# Antibody Fv design against the S1 motif domain of Arabidopsis thaliana rRNA biogenesis protein RRP5

Target sequence: DMGVQGYVKNTMSKGCFIILSRTVEAKVRLSNLCDTFVKEPEKEFPVGKLVTGRVLNVEPLSKRIEVTLK

Starting Fv, numbered sequentially along each chain: VH: EVKLVESGGGLVQPGGSLSLSCAASGFTFSDDYMTWVRQPPGKALEWLALILNKWWEDTTEYSASVKGRFTISRDNSQSILYLQMNALRAEDSATYYCTRGASRDVPAAYWGQGTTLTVSS VL: DIQMTQSPASLSVSVGETVTITCRATKNVKDQVAWYQQKQGRSPQLLVYAASNLADGVPSRFSGSGSGTQFSLRINSLQSEDFGNYYCQHQLNFRLTFGGGTKLEIK

Modelled complex:
Amino acid sequence: DMGVQGYVKNTMSKGCFIILSRTVEAKVRLSNLCDTFVKEPEKEFPVGKLVTGRVLNVEPLSKRIEVTLK
Amino acid sequence: EVKLVESGGGLVQPGGSLSLSCAASGFTFSDDYMTWVRQPPGKALEWLALILNKWWEDTTEYSASVKGRFTISRDNSQSILYLQMNALRAEDSATYYCTRGASRDVPAAYWGQGTTLTVSS
Amino acid sequence: DIQMTQSPASLSVSVGETVTITCRATKNVKDQVAWYQQKQGRSPQLLVYAASNLADGVPSRFSGSGSGTQFSLRINSLQSEDFGNYYCQHQLNFRLTFGGGTKLEIK
Repeated sequence: DMGVQGYVKNTMSKGCFIILSRTVEAKVRLSNLCDTFVKEPEKEFPVGKLVTGRVLNVEPLSKRIEVTLK
Repeated sequence: EVKLVESGGGLVQPGGSLSLSCAASGFTFSDDYMTWVRQPPGKALEWLALILNKWWEDTTEYSASVKGRFTISRDNSQSILYLQMNALRAEDSATYYCTRGASRDVPAAYWGQGTTLTVSS
Repeated sequence: DIQMTQSPASLSVSVGETVTITCRATKNVKDQVAWYQQKQGRSPQLLVYAASNLADGVPSRFSGSGSGTQFSLRINSLQSEDFGNYYCQHQLNFRLTFGGGTKLEIK
């Protein structure tokens, strides 16, 4: 539930990758990009866009992080 | 030692189908994304498809040239990457490579030796 | 889709010369560009990733530079083993378009 800020690194049909720091990335599922349906995620969340969200899950060993932007 | 070995190439008539496989070893297969790239004789490299890792639920992306005809998939328990190719055409004749992308924007760091497909009547 | 225009298509040069190969992207791809070397009859090998990072085992005479839409691969003091084909590739949004290639031949 920690609040985070980051930049979109890559956007694809099922969501996007964001950079939280130089060595930390997170994924955002398509359903967690916006409260409403995102028809064109590459246009609404272009690479380099600053986003603010919160942590949904952290896998302990892999340090894989999932974030919501809703 | 990372190894990628493609197989399944051969001679196919136009309109036919063929499945390629890529046996992977030397890394945790389910953690890495994989791609297929082809090269027609004497021509440039062409990316075909990508499949993301288990964490991204094996999400796929396709080039426009093959979308709808080719399907990339993976068997994470056996460490095998697949490319199902349908509705084959003469322009699909090429050497097909599988590649492994290492994490954090290191693309195609490892390539297989390739397997050759010829589509000819 | 983003296109990668690679130039020149071919070069004929001598051992010891310095060579520069360029790629232009039709859209900003940030630093998400890689370079590959392919010797005749062999699989491609990664030379440079993220525009400027040398892959493990690549001689320091290779260097990559650029960002946005313009990228270059430089080979200083060309060696006989450097002849072959070179390809750039962007990977923005996991769409992995290659350039058309550059054939580097001995003069």

All structures were computed, and every statement about binding rests on a prediction rather than a measurement.

## 1. Light-chain position 32

Replacing light-chain Gln32 with Leu had a strongly negative predicted effect, so the starting design remained the reference. This CDR-L1 glutamine had hydrogen-bonded to the backbone of target Lys9, which leucine's side chain cannot do. The variant could not be placed reliably on the target, suggesting that the bond mattered in this background.

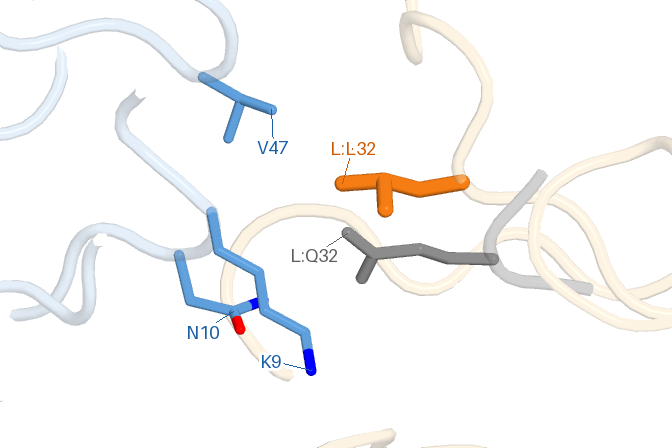
Light-chain Gln32 to Leu near target Lys9, Asn10 and Val47, with the old side chain gray, the new one orange and target residues blue. Each close-up shows one of several predicted models, with close polar atoms joined by dashes; the description keeps to bonds found in a majority of the models.

## 2. Heavy-chain 31 and 105, light-chain 32 and 92

Heavy-chain Asp31 to Gly and Asp105 to Lys, with light-chain Gln32 to Arg and Leu92 to Met, reduced predicted binding. The aspartates had formed salt bridges with target Arg64 and Lys9, respectively, and Leu92 had touched target Val47. No dependable pose emerged. Removing acids while adding positive charge near Lys9 was plausibly unfavorable.

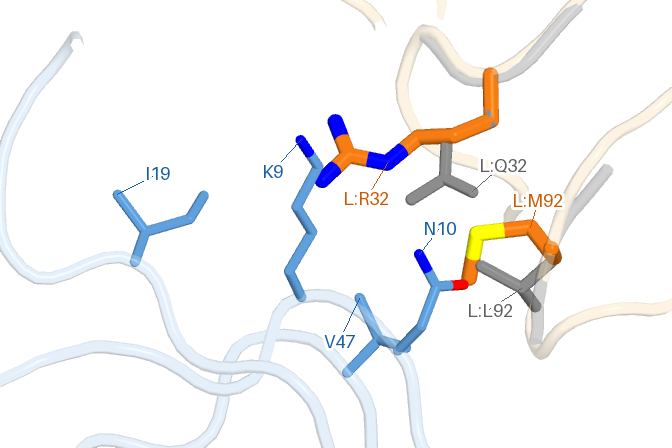
Light-chain Gln32 to Arg and Leu92 to Met, superposed on the earlier pose near target Lys9, Asn10, Ile19 and Val47.

## 3. Heavy-chain 52 and 59, light-chain 93 and 94

With heavy-chain Leu52 to Tyr and Thr59 to Asp, plus light-chain Asn93 to Arg and Phe94 to Thr, the design was expected to be a much weaker binder. Leu52 and Thr59 had rested against target Met12 and Lys14. In CDR-L3, Asn93 had hydrogen-bonded to target Asn10 and Thr11, while Phe94 covered Asn10 and Phe17. The new pose was uncertain, but losing aromatic packing may have contributed.

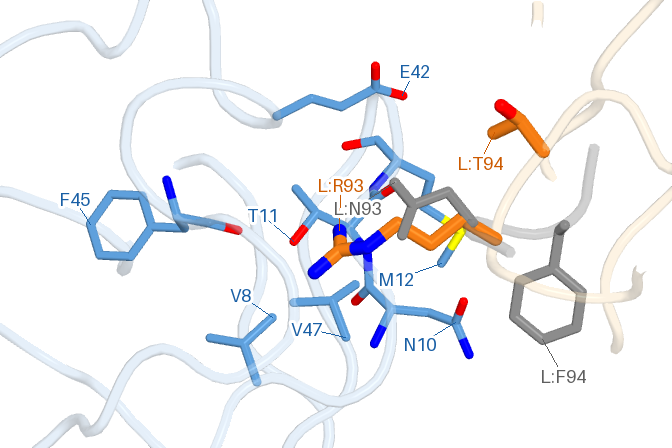
Light-chain Asn93 to Arg and Phe94 to Thr, superposed on the earlier pose near target Asn10, Thr11, Met12 and Glu42.

## 4. Heavy-chain 55 and 104

The predicted effect of heavy-chain Trp55 to Gln and Arg104 to Leu was negative. Trp55 in CDR-H2 had lain against target Lys27, Arg64 and Ile65. Arg104 in CDR-H3 had paired with target Glu25 and hydrogen-bonded to the Arg22 backbone. The variant lacked a trustworthy pose, perhaps because glutamine could not supply the indole's broad surface.

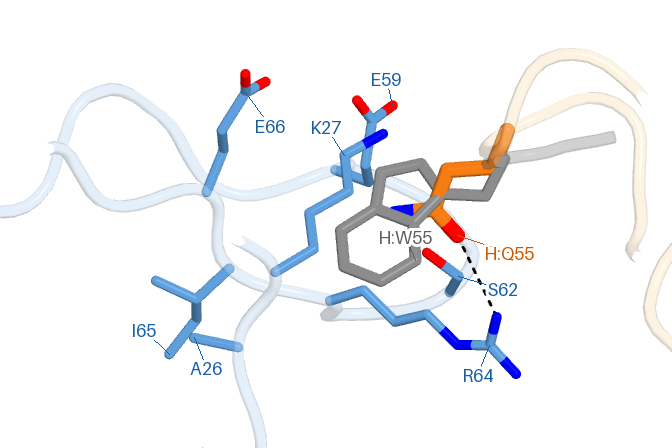
Heavy-chain Trp55 to Gln near target Lys27, Arg64, Ile65 and Glu66.

## 5. Heavy-chain 53 and 104

Heavy-chain Asn53 to Asp and Arg104 to Ser improved predicted binding, and this variant became the reference. Asn53 had only grazed target Arg64, whereas Asp53 formed a salt bridge with target Lys27. Ser104 gave up arginine's salt bridge but hydrogen-bonded to target Lys9 and Glu25 and fitted against Phe17.

Heavy-chain Trp55 shifted its backbone hydrogen bond from target Lys27 to Arg29, gaining packing on Arg29 and Glu66 and leaving Ile65. Heavy-chain Glu57 lost its salt bridge to Arg29. The added acid and smaller side chain may together have allowed a better fit.

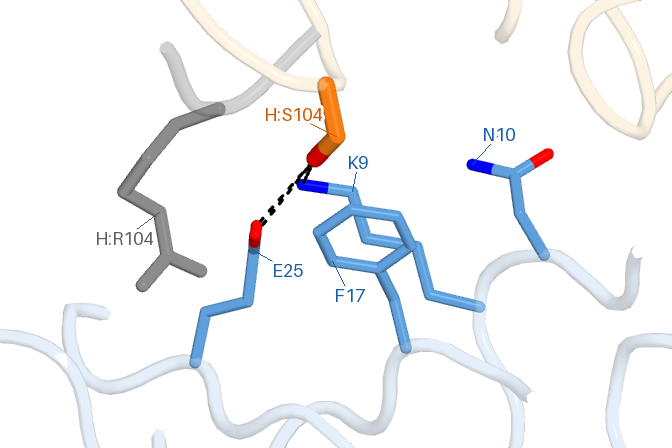
Heavy-chain Arg104 to Ser near target Lys9, Asn10, Phe17 and Glu25, with the old binder superposed on the new pose.

## 6. Heavy-chain position 105

Predicted binding was essentially unchanged by heavy-chain Asp105 to Thr, which was not retained. A hydrogen bond to target Lys9 took the place of the salt bridge, suggesting that a neutral polar partner could serve about as well as an acid.

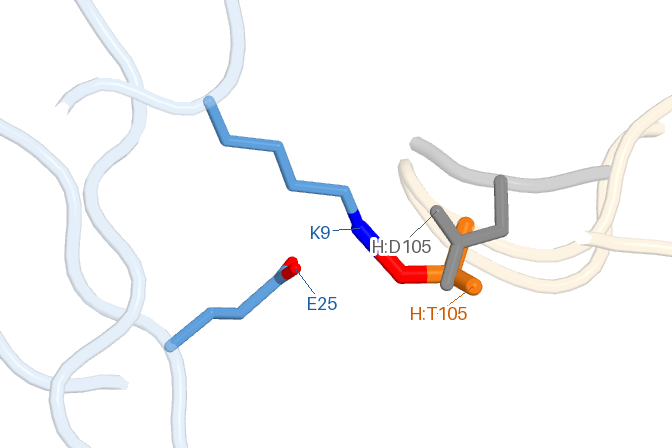
Heavy-chain Asp105 to Thr near target Lys9 and Glu25.

## 7. Heavy-chain 59, 104 and 105, light-chain 30

Combining heavy-chain Thr59 to Ile, Ser104 to Asp and Asp105 to Tyr with light-chain Lys30 to Gln sharply reduced predicted binding. The original residues had contacted target Lys14, Glu25, Lys9 and Val47, respectively. No reliable pose was found, though Asp104 might have repelled Glu25 and Tyr105 might have crowded Lys9.

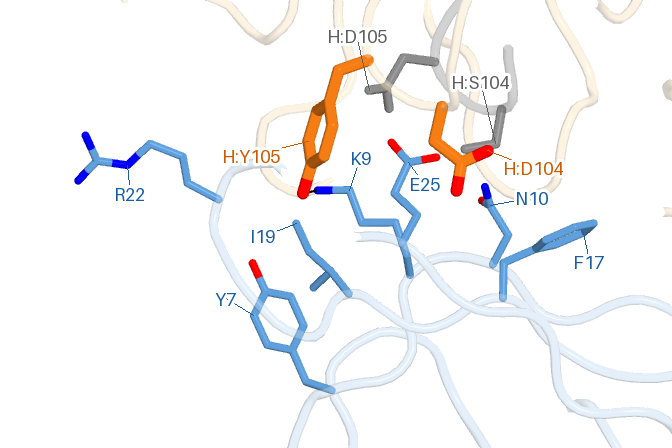
Heavy-chain Ser104 to Asp and Asp105 to Tyr near target Lys9, Asn10, Phe17 and Glu25.

## 8. Heavy-chain 53 and 106, light-chain 31 and 91

Heavy-chain Asp53 to Ser and Val106 to Ile, alongside light-chain Asp31 to Asn and Gln91 to Asn, gave a design expected to bind more weakly. The salt bridge from position 53 to target Lys27 disappeared, while the other replaced positions made little or no contact. Heavy-chain Trp55 returned its backbone bond to Lys27, heavy-chain Glu57 regained target Arg29, and heavy-chain Asp105 approached the like-charged target Glu25. Losing Asp53 was a plausible cause, but was not tested alone.

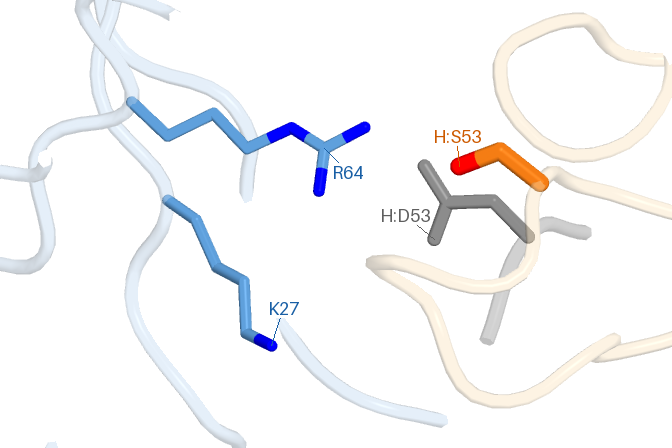
Heavy-chain Asp53 to Ser near target Lys27 and Arg64.

## 9. Light-chain position 32

Light-chain Gln32 to Phe had a negative predicted effect. In the reference, glutamine hydrogen-bonded to target Asn10 and the Lys9 backbone. The phenyl ring instead leaned on Lys9 and Val47, packing that apparently did not make up for those bonds.

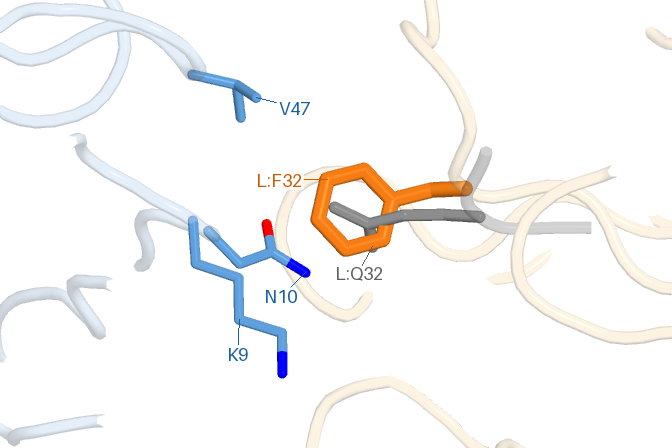
Light-chain Gln32 to Phe near target Lys9, Asn10 and Val47.

## 10. Light-chain position 32

For light-chain Gln32 to Leu, the predicted effect was positive, and the variant became the reference. Leucine traded glutamine's hydrogen bonds for nonpolar contact with Val47 in a target loop. The light-chain Gln91 backbone now bonded to target Asn10, and light-chain Asn93 shifted its packing from target Thr11 to Glu42. Heavy-chain Asp105 gained packing on target Lys9, while heavy-chain Trp56 left Cys16.

The same replacement had been strongly unfavorable in step 1. Its value therefore seemed to depend on the fit established by heavy-chain Asp53 and Ser104.

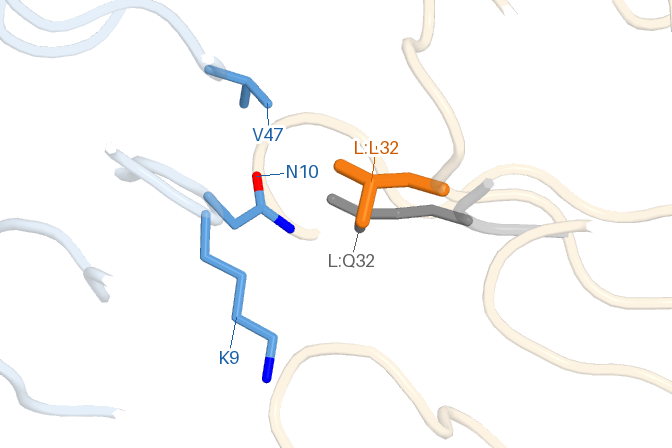
Light-chain Gln32 to Leu near target Lys9, Asn10 and Val47.

## 11. Light-chain position 50

Light-chain Ala50 to Tyr left predicted binding about the same, and the reference was kept. Alanine in CDR-L2 had made no lasting contact. Tyrosine reached target Lys9, but this extra packing alone brought no evident benefit.

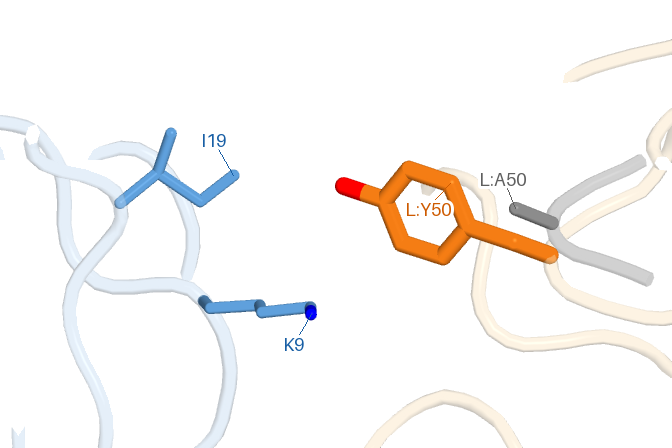
Light-chain Ala50 to Tyr near target Lys9 and Ile19.

## 12. Heavy-chain 106, light-chain 50, 91 and 96

Heavy-chain Val106 to Ile, with light-chain Ala50 to Tyr, Gln91 to Asn and Leu96 to Ile, improved predicted binding, and all were carried forward. Tyr50 lay against target Lys9, Asn91 preserved the backbone bond to target Asn10, and neither isoleucine made steady contact. Heavy-chain Ser104 lost its bond to Lys9 but gained backbone bonds to target Asn10 and Glu25, although heavy-chain Asp105 drew near that acid. Since Tyr50 alone had been neutral, the gain may have involved subtle reshaping of the loops.

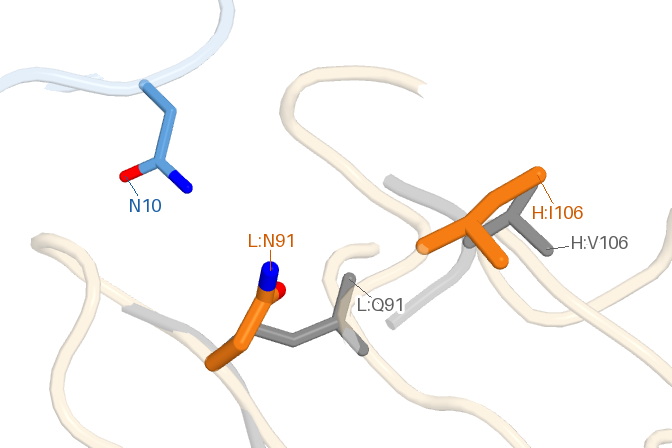
Light-chain Gln91 to Asn and heavy-chain Val106 to Ile, shown with target Asn10.

## 13. Heavy-chain 52 and 103, light-chain 53 and 93

Predicted binding fell steeply with heavy-chain Leu52 to Ala and Ser103 to Pro, plus light-chain Asn53 to Asp and Asn93 to Gln. Leu52 had covered target Met12, and Asn93 had engaged target Asn10, Thr11 and Glu42. Ser103 and Asn53 had been peripheral. The pose could not be resolved, but alanine may have left a gap and proline may have distorted CDR-H3.

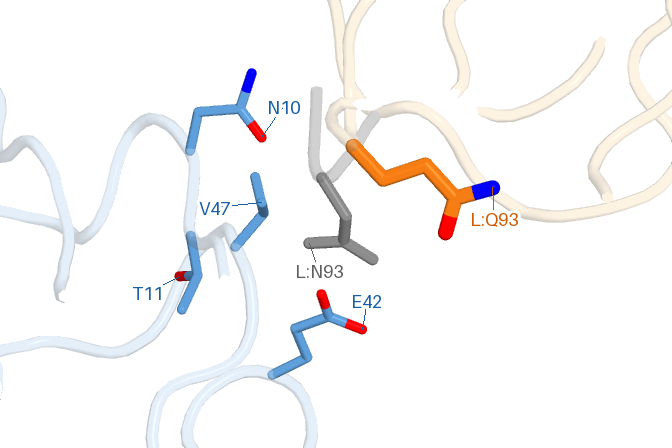
Light-chain Asn93 to Gln, superposed on the earlier pose near target Asn10, Thr11, Glu42 and Val47.

## 14. Heavy-chain 57 and 102

Heavy-chain Glu57 to Asp and Ala102 to Thr yielded a design expected to be a stronger binder, which became the reference. Glu57 had only brushed target Lys14, and neither new residue touched the target consistently. The contacts did not explain the gain.

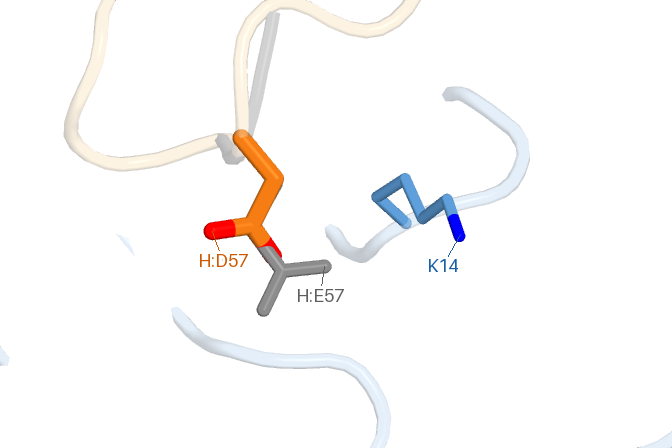
Heavy-chain Glu57 to Asp near target Lys14.

## 15. Heavy-chain 53, 104 and 106, light-chain 32

Heavy-chain Asp53 to Asn, Ser104 to Thr and Ile106 to Val, with light-chain Leu32 to Phe, had a strongly negative predicted effect. Thr104 bonded to target Lys9 and Asn10 but lost Glu25, and Phe32 exchanged target Asn10 and Val47 for Lys9. Position 106 remained out of contact.

Asp53 no longer had a steady target partner in the reference. Yet, as in step 8, its replacement coincided with heavy-chain Trp55 moving its backbone bond from target Arg29 to Lys27, hinting at an indirect role.

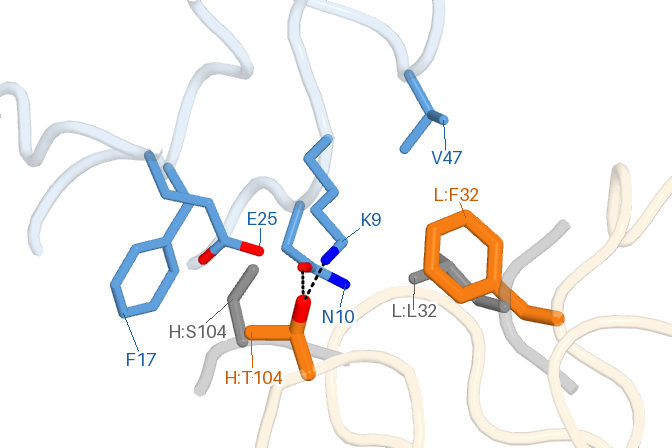
Heavy-chain Ser104 to Thr and light-chain Leu32 to Phe near target Lys9, Asn10, Phe17, Glu25 and Val47.

## 16. Heavy-chain 103 to 105, light-chain 94

After heavy-chain Ser103 to Gly, Ser104 to Ala and Asp105 to Leu, together with light-chain Phe94 to Trp, predicted binding was greatly reduced. Ala104 kept its backbone bond to target Glu25, but lost the hydroxyl bond and the link to Asn10. Leu105 offered target Lys9 only packing, and Trp94 retained target Met12 and Phe17 but not Asn10. Position 103 stayed peripheral. A new salt bridge from light-chain Asp31 to Lys9 apparently could not offset the thinner polar network.

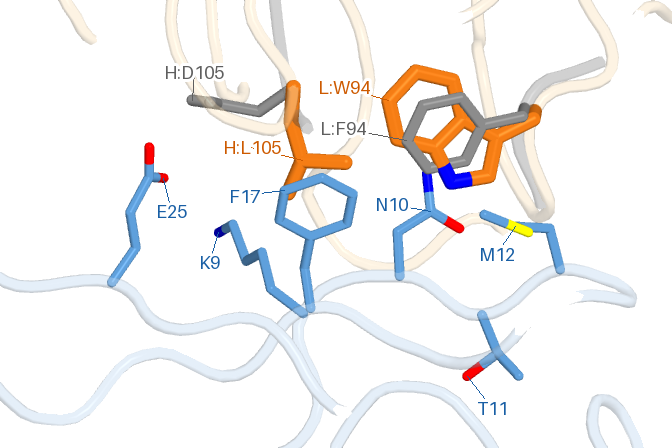
Light-chain Phe94 to Trp and heavy-chain Asp105 to Leu near target Lys9, Asn10, Met12, Phe17 and Glu25.

## 17. Heavy-chain 56, 103 and 104, light-chain 93

Heavy-chain Trp56 to Asp, Ser103 to Arg and Ser104 to Gly, with light-chain Asn93 to Ile, produced a design expected to bind far more weakly. Trp56 had spanned target Met12, Lys14, Gly15, Phe17 and Lys27, a largely nonpolar surface ill-suited to aspartate. The polar side chains at 104 and 93 were also removed. With no credible pose, the individual contributions remained unclear.

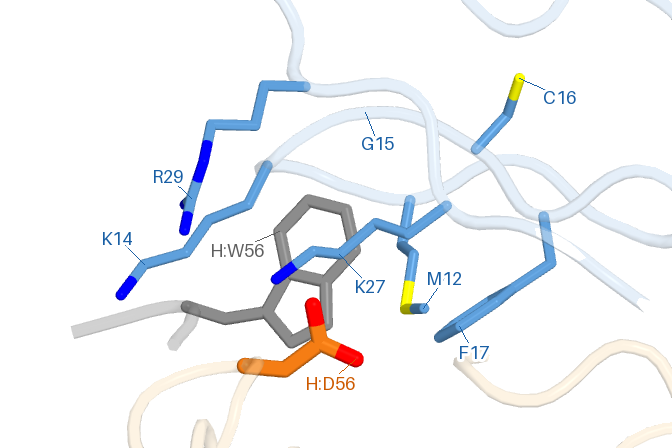
Heavy-chain Trp56 to Asp near target Met12, Lys14, Gly15, Phe17 and Lys27.

## Final design and target preferences

The best design came from step 14, with a confidently modelled interface and greatly improved predicted binding over the start. It carried heavy-chain Asp53, Asp57, Thr102, Ser104 and Ile106, and light-chain Leu32, Tyr50, Asn91 and Ile96.

Final sequence: VH: EVKLVESGGGLVQPGGSLSLSCAASGFTFSDDYMTWVRQPPGKALEWLALILDKWWDDTTEYSASVKGRFTISRDNSQSILYLQMNALRAEDSATYYCTRGTSSDIPAAYWGQGTTLTVSS VL: DIQMTQSPASLSVSVGETVTITCRATKNVKDLVAWYQQKQGRSPQLLVYYASNLADGVPSRFSGSGSGTQFSLRINSLQSEDFGNYYCQHNLNFRITFGGGTKLEIK

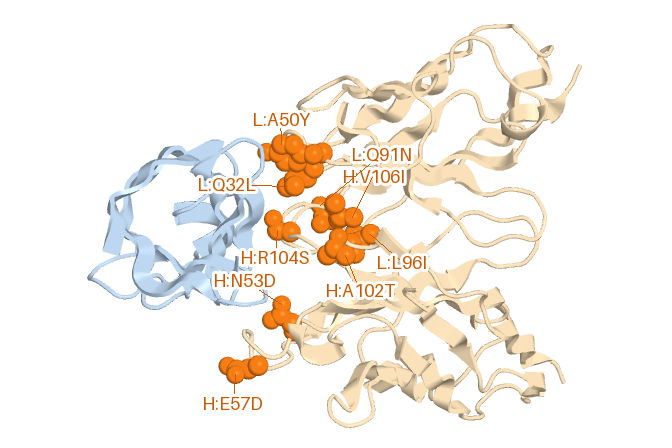
The final complex, with the target pale blue, the binder pale orange and side chains that differ from the start as orange spheres.

The predictions favored large hydrophobic side chains on the target's strands: heavy-chain Leu52 and Trp56 and light-chain Phe94 around Met12 and Phe17, and heavy-chain Trp55 across Lys27, Arg29 and Glu66. They also favored acids in this region, with heavy-chain Asp32 pairing with target Arg64 and heavy-chain Asp53 possibly acting indirectly.

Target Lys9, Asn10, Thr11 and Glu25 were best served by compact polar residues: serine at heavy-chain 104, aspartate or threonine at heavy-chain 105, and asparagine at light-chain 93. Beside target Val47, leucine was preferred at light-chain 32, but only after the heavy-chain changes at 53 and 104.

The predictions argued against phenylalanine at light-chain 32. Less certainly, because these replacements came in groups, they disfavored shrinking the hydrophobic anchors, adding positive charge near target Lys9 and removing CDR-H3's polar side chains.